User: The target is a bacterial cytidyltransferase-like domain-containing protein: MKDALDRLIAGELPFILVGRDDFPEKAILLSGSFNPLHAGHEGLLLAAEKVAEREGVLELSVLNVDKPPLNIVEVERRLLQLKGRYTAVLTCAPTFAEKADLLPGVWFAMGYDTAIRLLSPEYHDDVPAMLSRFRELDVRFAVAGRLHGGRFQGLGNIEIPAGFEDLFIPIPEELFREDISSTALRSQ

The starting binder is a nanobody: QLQLVETGGGLVKPGGSLRLSCVVSGFTVSIYLMAWVRQAPGKELEWVSTILARRGKTYYEDSVRGRFTISTDNAKNTLYLQMSSLKPEDTAVYYCARNPVYSENLKSKRGPWGQGTQVTVSS

The two are predicted to dock like this:
Amino acid sequence: MKDALDRLIAGELPFILVGRDDFPEKAILLSGSFNPLHAGHEGLLLAAEKVAEREGVLELSVLNVDKPPLNIVEVERRLLQLKGRYTAVLTCAPTFAEKADLLPGVWFAMGYDTAIRLLSPEYHDDVPAMLSRFRELDVRFAVAGRLHGGRFQGLGNIEIPAGFEDLFIPIPEELFREDISSTALRSQ
Amino acid sequence: QLQLVETGGGLVKPGGSLRLSCVVSGFTVSIYLMAWVRQAPGKELEWVSTILARRGKTYYEDSVRGRFTISTDNAKNTLYLQMSSLKPEDTAVYYCARNPVYSENLKSKRGPWGQGTQVTVSS
């Protein structure tokens, strides 16, 4: 692990798979910091696996746009949580577009707020061009909803640019809500 | 349905050069991470080089860095490995692979594999 991680941080490897010897042919990734891994992450990934009929993989980028790269000790600490429980992939790809280029044909699971940011012109210069690239790479997104002001907000409450609706798959409220997981986390 | 066919191997003297080709059918090489891996007699598969053509990114195992160059030709749907300054320790069967896996032990794992092409570096 240490030699592989040193190479990844140095830009000498594209990614590292942990907890499995080969990448799932049909995968759905949940990106996050996992500091710590909590019930919200696990519930979202499980629901996404069901909706997409794909094997769940946790994704951790060691490179952040606005922060120093994670050091080896911090990465190893976060990976201890996965100990025989989850497949993980470590990347140096802080954006979904970069992740998709490294892992064509994977899908992504995400919460409501992440989906809003993905589609926001405030966060991306050319959202339609980005979405066209995802389509070319056979990438799709499974989107969880949340409660806001006592009302459920899901994929149907998100404005998707015309012609790209097929890239997004709702995670039904009965399978998972982001606020339920946040509430469970706060109860710990 | 997916086919990867490696060619271009042969017998070469130390310091010589070879160019390996991998002609692909059933998928587009520029979309995927594509790699060369090799297996010397009695040894495990060893990762050699990887290309992500869409990002213009290439990756090399330390022992081949500066001697080998990986590339693609999208019009021919073909992956190449230009090998120069060849050494006896480069003797192996070379395979091209789609979506190489980099496990925590740095061992290359399966993807669709070709049949391989033998490279022998010997006086």

Where do they meet?

Expert: Numbering sequentially along each chain, the nanobody's CDR3 lies along the target's hydrophobic stretch from L13 to L17, near acidic D21 and D22. CDR2 reaches the target loop at G11 to P14 and the helices carrying D101, R133 and E136, while CDR1 touches target P14, F15, L102 and P104. The structures are modeled, so every effect on binding is a prediction too, not a measurement.

User: Call the best design so far the reference. Is L33M/R54T/R55Y an improvement on the start?

Expert: No, it is predicted to be a large step backward. In the reference, binder L33 sits against target P14, F15 and L102, while binder R54 and R55 form salt bridges with target E136 and D101, respectively. The candidate has no reliable modeled placement. Losing both positive charges may matter, but the three swaps cannot be separated.

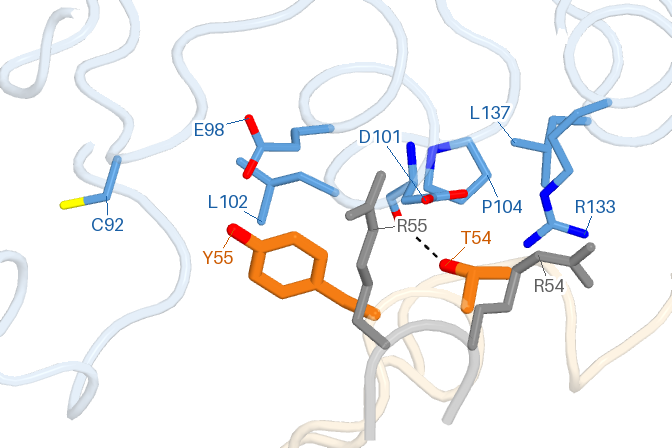
R54T and R55Y near target E98, D101 and R133, with old side chains gray, new ones orange and target residues blue. In every panel, a dashed line is a polar contact in that particular model; some don't hold up in repeat predictions, and the text doesn't count them.

User: Does binding survive Y102F intact?

Expert: Yes, and predicted binding improves greatly, making this the reference. Either ring rests on target L13, P14 and F15, with a backbone hydrogen bond to target L17, so the contacts don't explain the gain. Plausibly, tyrosine's hydroxyl is costly to bury against this nonpolar patch.

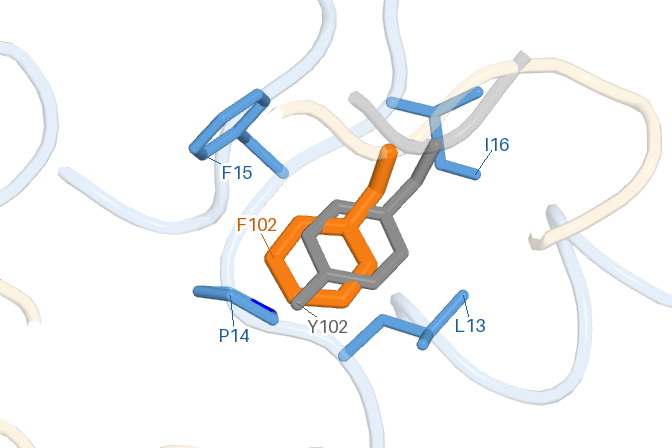
Y102F beside target L13, P14 and F15.

User: If the binder carried S103L/S108V/K109R, would binding get stronger?

Expert: Yes, it is expected to strengthen, and all three swaps join the reference. Binder S103 touches target D21, whereas leucine also reaches target L17. Binder K109 only grazes target D22, whereas arginine forms a salt bridge with it and lies against target D21. Position 108 makes no lasting contact either way. Both added hydrophobic contact and charge pairing could contribute.

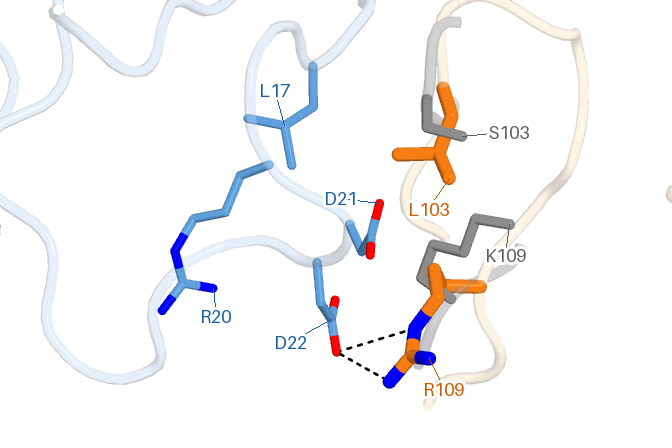
S103L and K109R with target L17, D21 and D22.

User: Before I order L52R/E104D/R109Y, does it hurt binding?

Expert: Yes, predicted binding suffers badly. In the reference, binder L52 touches target D101, and binder E104 and R109 pair with target K83 and D22, respectively. The candidate cannot be placed with confidence, so its contacts are unknown. Tyrosine cannot replace arginine's salt bridge, though any of the swaps could be responsible.

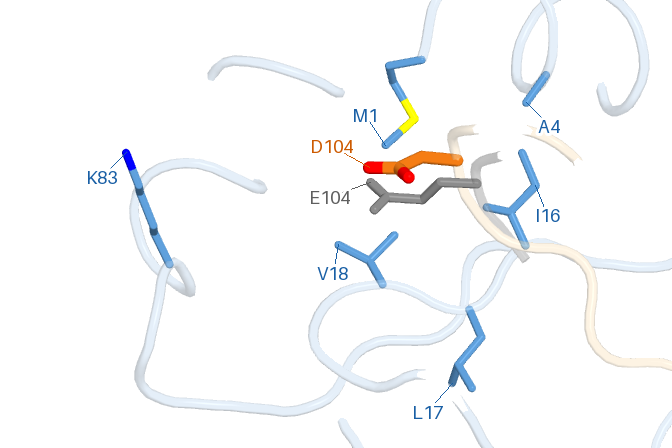
E104D near target M1, I16 and K83.

User: Give me a call on L52K: keep, cut, or indifferent?

Expert: Cut; computed binding worsens sharply. Lysine touches target D101 as leucine does, but forms no salt bridge. Binder R55 loses its packing against target E98 and D101, and binder E104 its backbone hydrogen bond to target M1. Another positive charge may unsettle R55, even with an acid nearby.

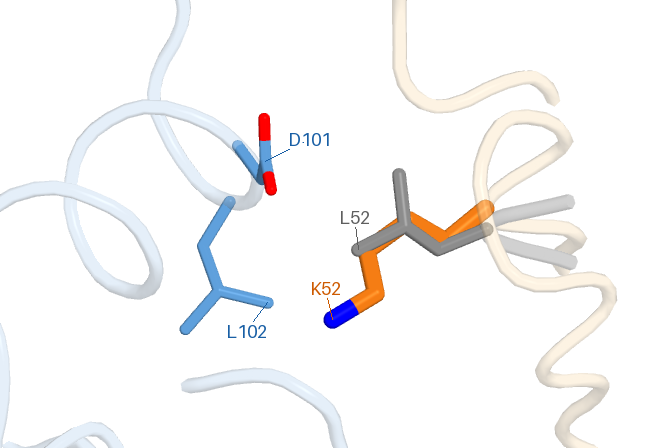
L52K beside target D101 and L102.

User: Is I31Y an improvement on the reference?

Expert: No, the two are predicted to be roughly equal, so I31 stays. Both residues lean on target E136, but tyrosine trades a backbone hydrogen bond to target R133 for a hydrogen bond to E136. Elsewhere, binder R110 gains contacts with target D22 and F23, while binder E104 loses its bond to target M1. These changes may cancel.

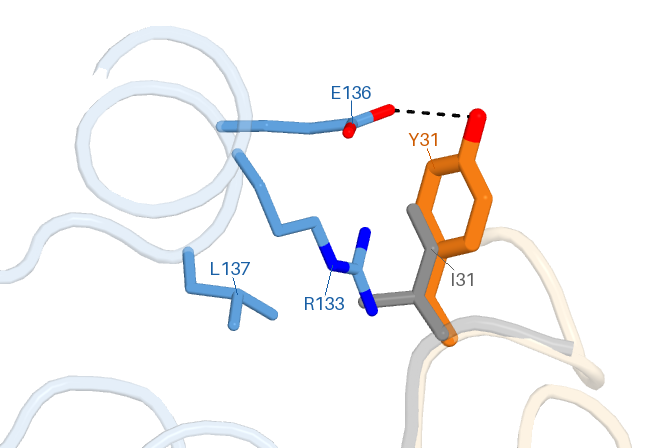
I31Y with target R133, E136 and L137.

User: Does binding come through R54T/E104V/L106R intact?

Expert: No, it is predicted to weaken. Binder T54 loses the salt bridge to target E136. Binder V104 gives up polar bonds to target M1 and K83 and nestles against target M1, I16 and V18. Binder L106 rests on target A4 and R7, whereas arginine pairs with target D3 but brings its charge near R7. Binder L33 and R55 also lose some packing. Repulsion is one possible cause among several.

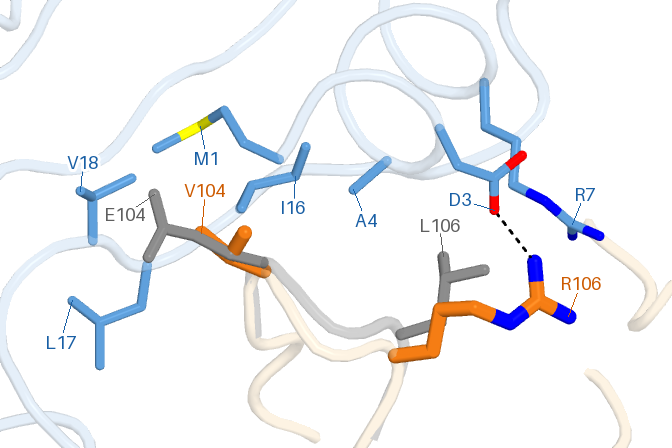
E104V and L106R near target D3, R7, I16 and V18.

User: Would N99D/E104V/L106G make binding stronger?

Expert: No, modeled binding stays about the same, and the reference stands. Binder position 99 loses a faint contact with target P104. Glycine at 106 merely brushes target A4, giving up leucine's packing there and on target R7. Binder V104 again loses the salt bridge and meets target M1, I16 and V18, here with a backbone hydrogen bond to target L17. Either the losses are cheap or valine offsets them.

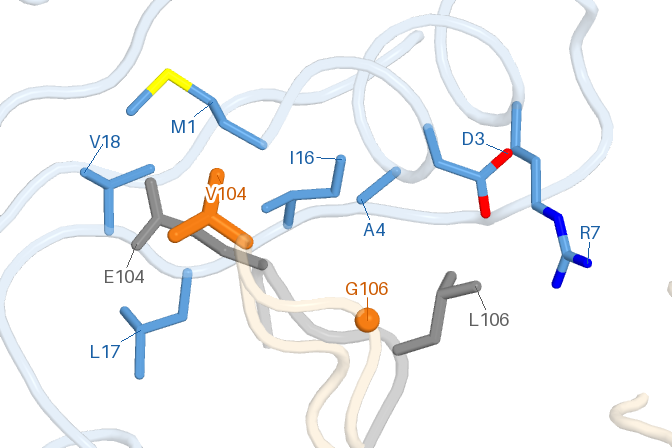
E104V and L106G near target M1, A4, I16 and V18.

User: Before Y32H goes on the order sheet, does it do any harm?

Expert: No, it is essentially neutral in the prediction, and Y32 stays. Tyrosine lies against target P104, which the smaller histidine hardly reaches. That suggests this contact contributes little.

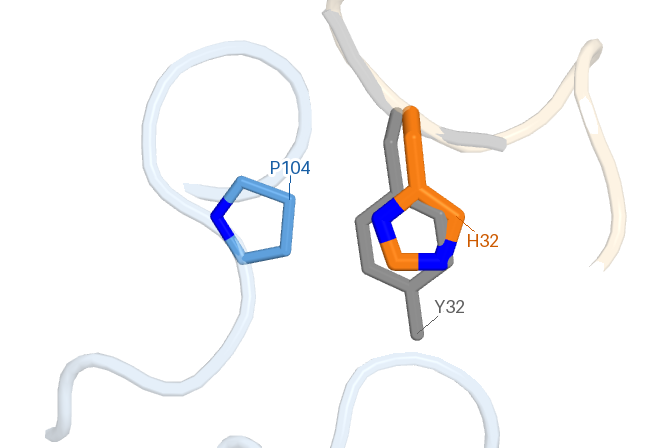
Y32H beside target P104.

User: Keep, cut, or indifferent on R54Q?

Expert: Indifferent; predicted binding is flat, so R54 remains. Arginine forms a salt bridge with target E136 but sits against the positive target R133. Glutamine gives up the bridge and hydrogen-bonds to R133, perhaps balancing lost attraction with relief from repulsion.

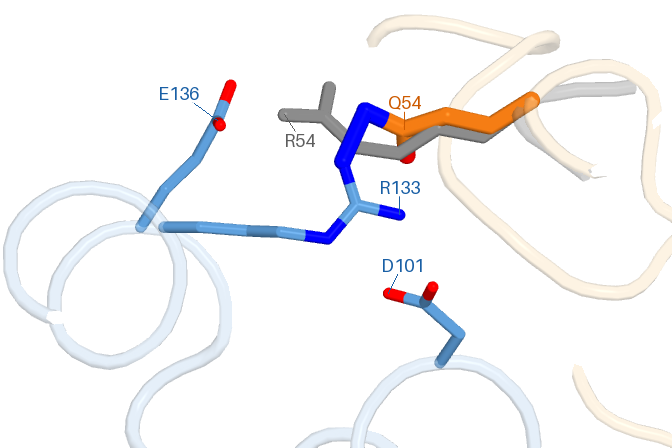
R54Q with target D101, R133 and E136.

User: Does E104I improve on the reference?

Expert: No, it is computed to be roughly equal and is not carried forward. Glutamate's salt bridge to target K83 and backbone bond to target M1 give way to packing against target M1, L5 and I16. Hydrophobic contact seems a fair substitute here.

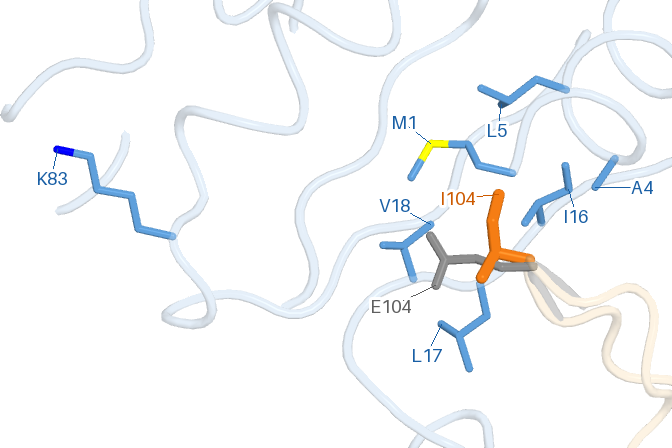
E104I among target M1, L5, I16 and K83.

User: Does binding hold up under F102L?

Expert: No, it is expected to weaken. Leucine keeps the backbone bond to target L17 and the contact with target P14, but loses target L13 and F15. Nearby, binder L106 shifts from target R7 to L13, and binder E104 loses its bond to target M1. Being nonpolar is apparently not enough: the broad ring covers more of this patch.

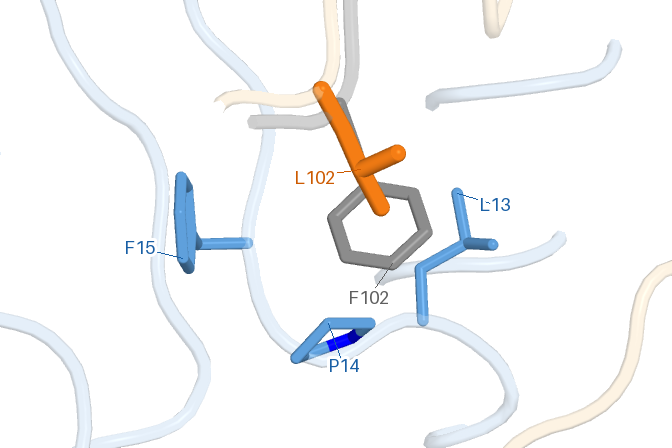
F102L beside target L13, P14 and F15.

User: If the binder carried E104L, would it bind more strongly?

Expert: No, predicted binding stays about level, so the reference keeps E104. Leucine exchanges glutamate's contacts with target M1 and K83 for target L5, I16 and V18. As with isoleucine, a nonpolar side chain finds other partners without a net gain.

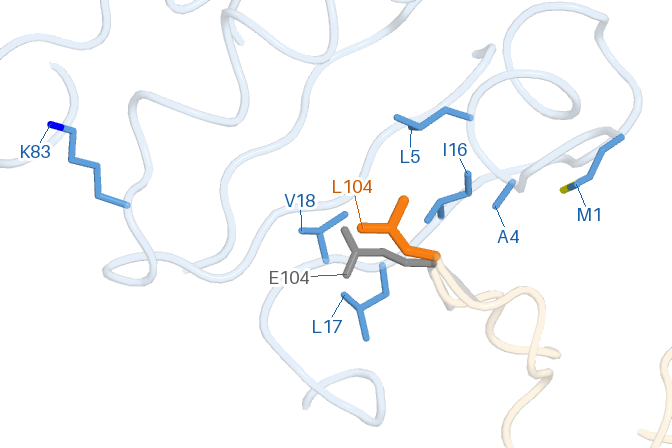
E104L among target L5, I16, V18 and K83.

User: Before I order L103D, would it hurt?

Expert: Yes, modeled binding suffers greatly. Leucine lies against target L17 and D21, while aspartate only skims target I16 and L17, although binder L106 gains contact with target L13. The likely costs are lost hydrophobic packing and a negative charge near the target's acidic loop.

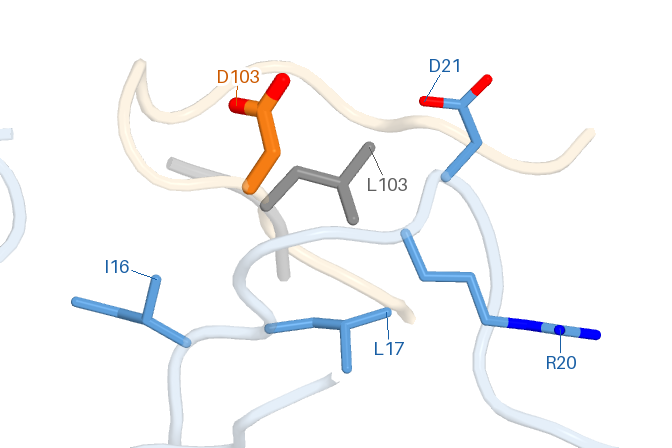
L103D near target I16, L17 and D21.

User: What is your call on Y32I/R55N/N99V: keep, cut, or indifferent?

Expert: Cut; predicted binding is far worse. In the reference, binder Y32 and, faintly, N99 touch target P104, while binder R55 lies along target E98 and pairs with target D101. No dependable pose emerges for the candidate. Since other swaps at 32 and 99 are tolerated, R55N is a reasonable suspect, but no candidate isolates it.

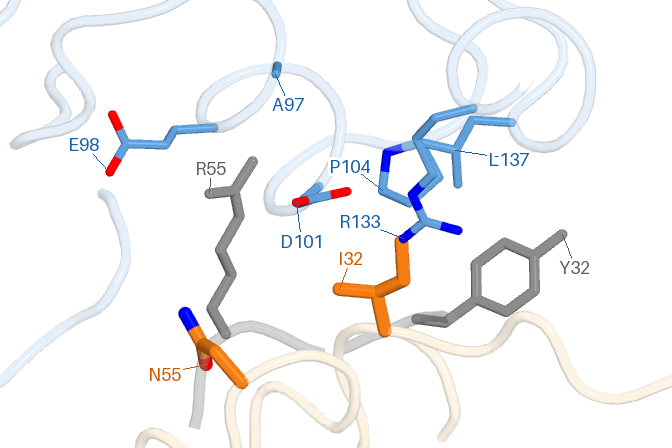
R55N and Y32I, laid onto the reference's pose, near target E98, D101 and P104.

User: Is Y59K an improvement on the reference?

Expert: No, the prediction is a big step backward. Like tyrosine, lysine touches target G11, E12, L13 and P14. It even adds a hydrogen bond to the G11 backbone, and binder R109 gains a salt bridge with target D21. The contacts don't account for the drop, though a rigid ring may fit this loop better than a flexible, charged chain.

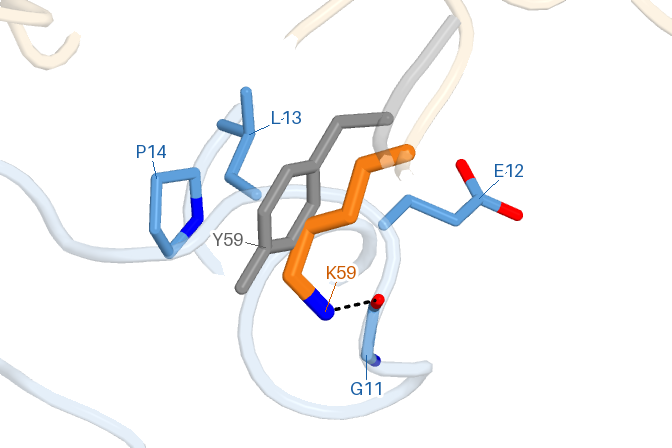
Y59K along target G11, E12, L13 and P14.

User: Which design is best overall?

Expert: The candidate carrying Y102F/S103L/S108V/K109R, which has a confidently modeled interface and is predicted to bind far better than the start: QLQLVETGGGLVKPGGSLRLSCVVSGFTVSIYLMAWVRQAPGKELEWVSTILARRGKTYYEDSVRGRFTISTDNAKNTLYLQMSSLKPEDTAVYYCARNPVFLENLKVRRGPWGQGTQVTVSS

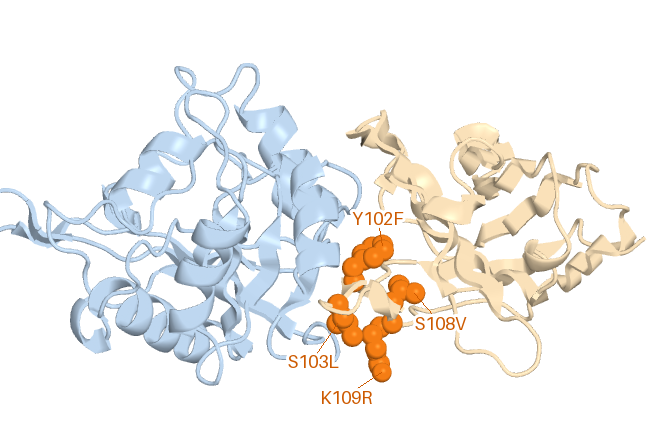
The whole final complex, with the target pale blue, the binder pale orange and the side chains of Y102F/S103L/S108V/K109R as orange spheres.

User: What does this target want from a binder?

Expert: The predictions favor nonpolar cover for the target's L13 to L17 stretch. On the binder, that means phenylalanine at 102 over tyrosine or leucine, leucine at 103, and tyrosine at 59. Near target D101, they favor leucine at binder position 52. Binder arginines at 55 and 109, facing target D101 and D22, also look useful, though that evidence comes from combined swaps.

Binder positions 31, 32, 54 and 104 appear more forgiving, with 104 accepting either glutamate or a branched hydrophobic residue. The predictions argue against lysine at 52 or 59 and aspartate at 103: each puts a charge where an uncharged side chain packs against the target, and even a nearby opposite charge does not rescue the lysines.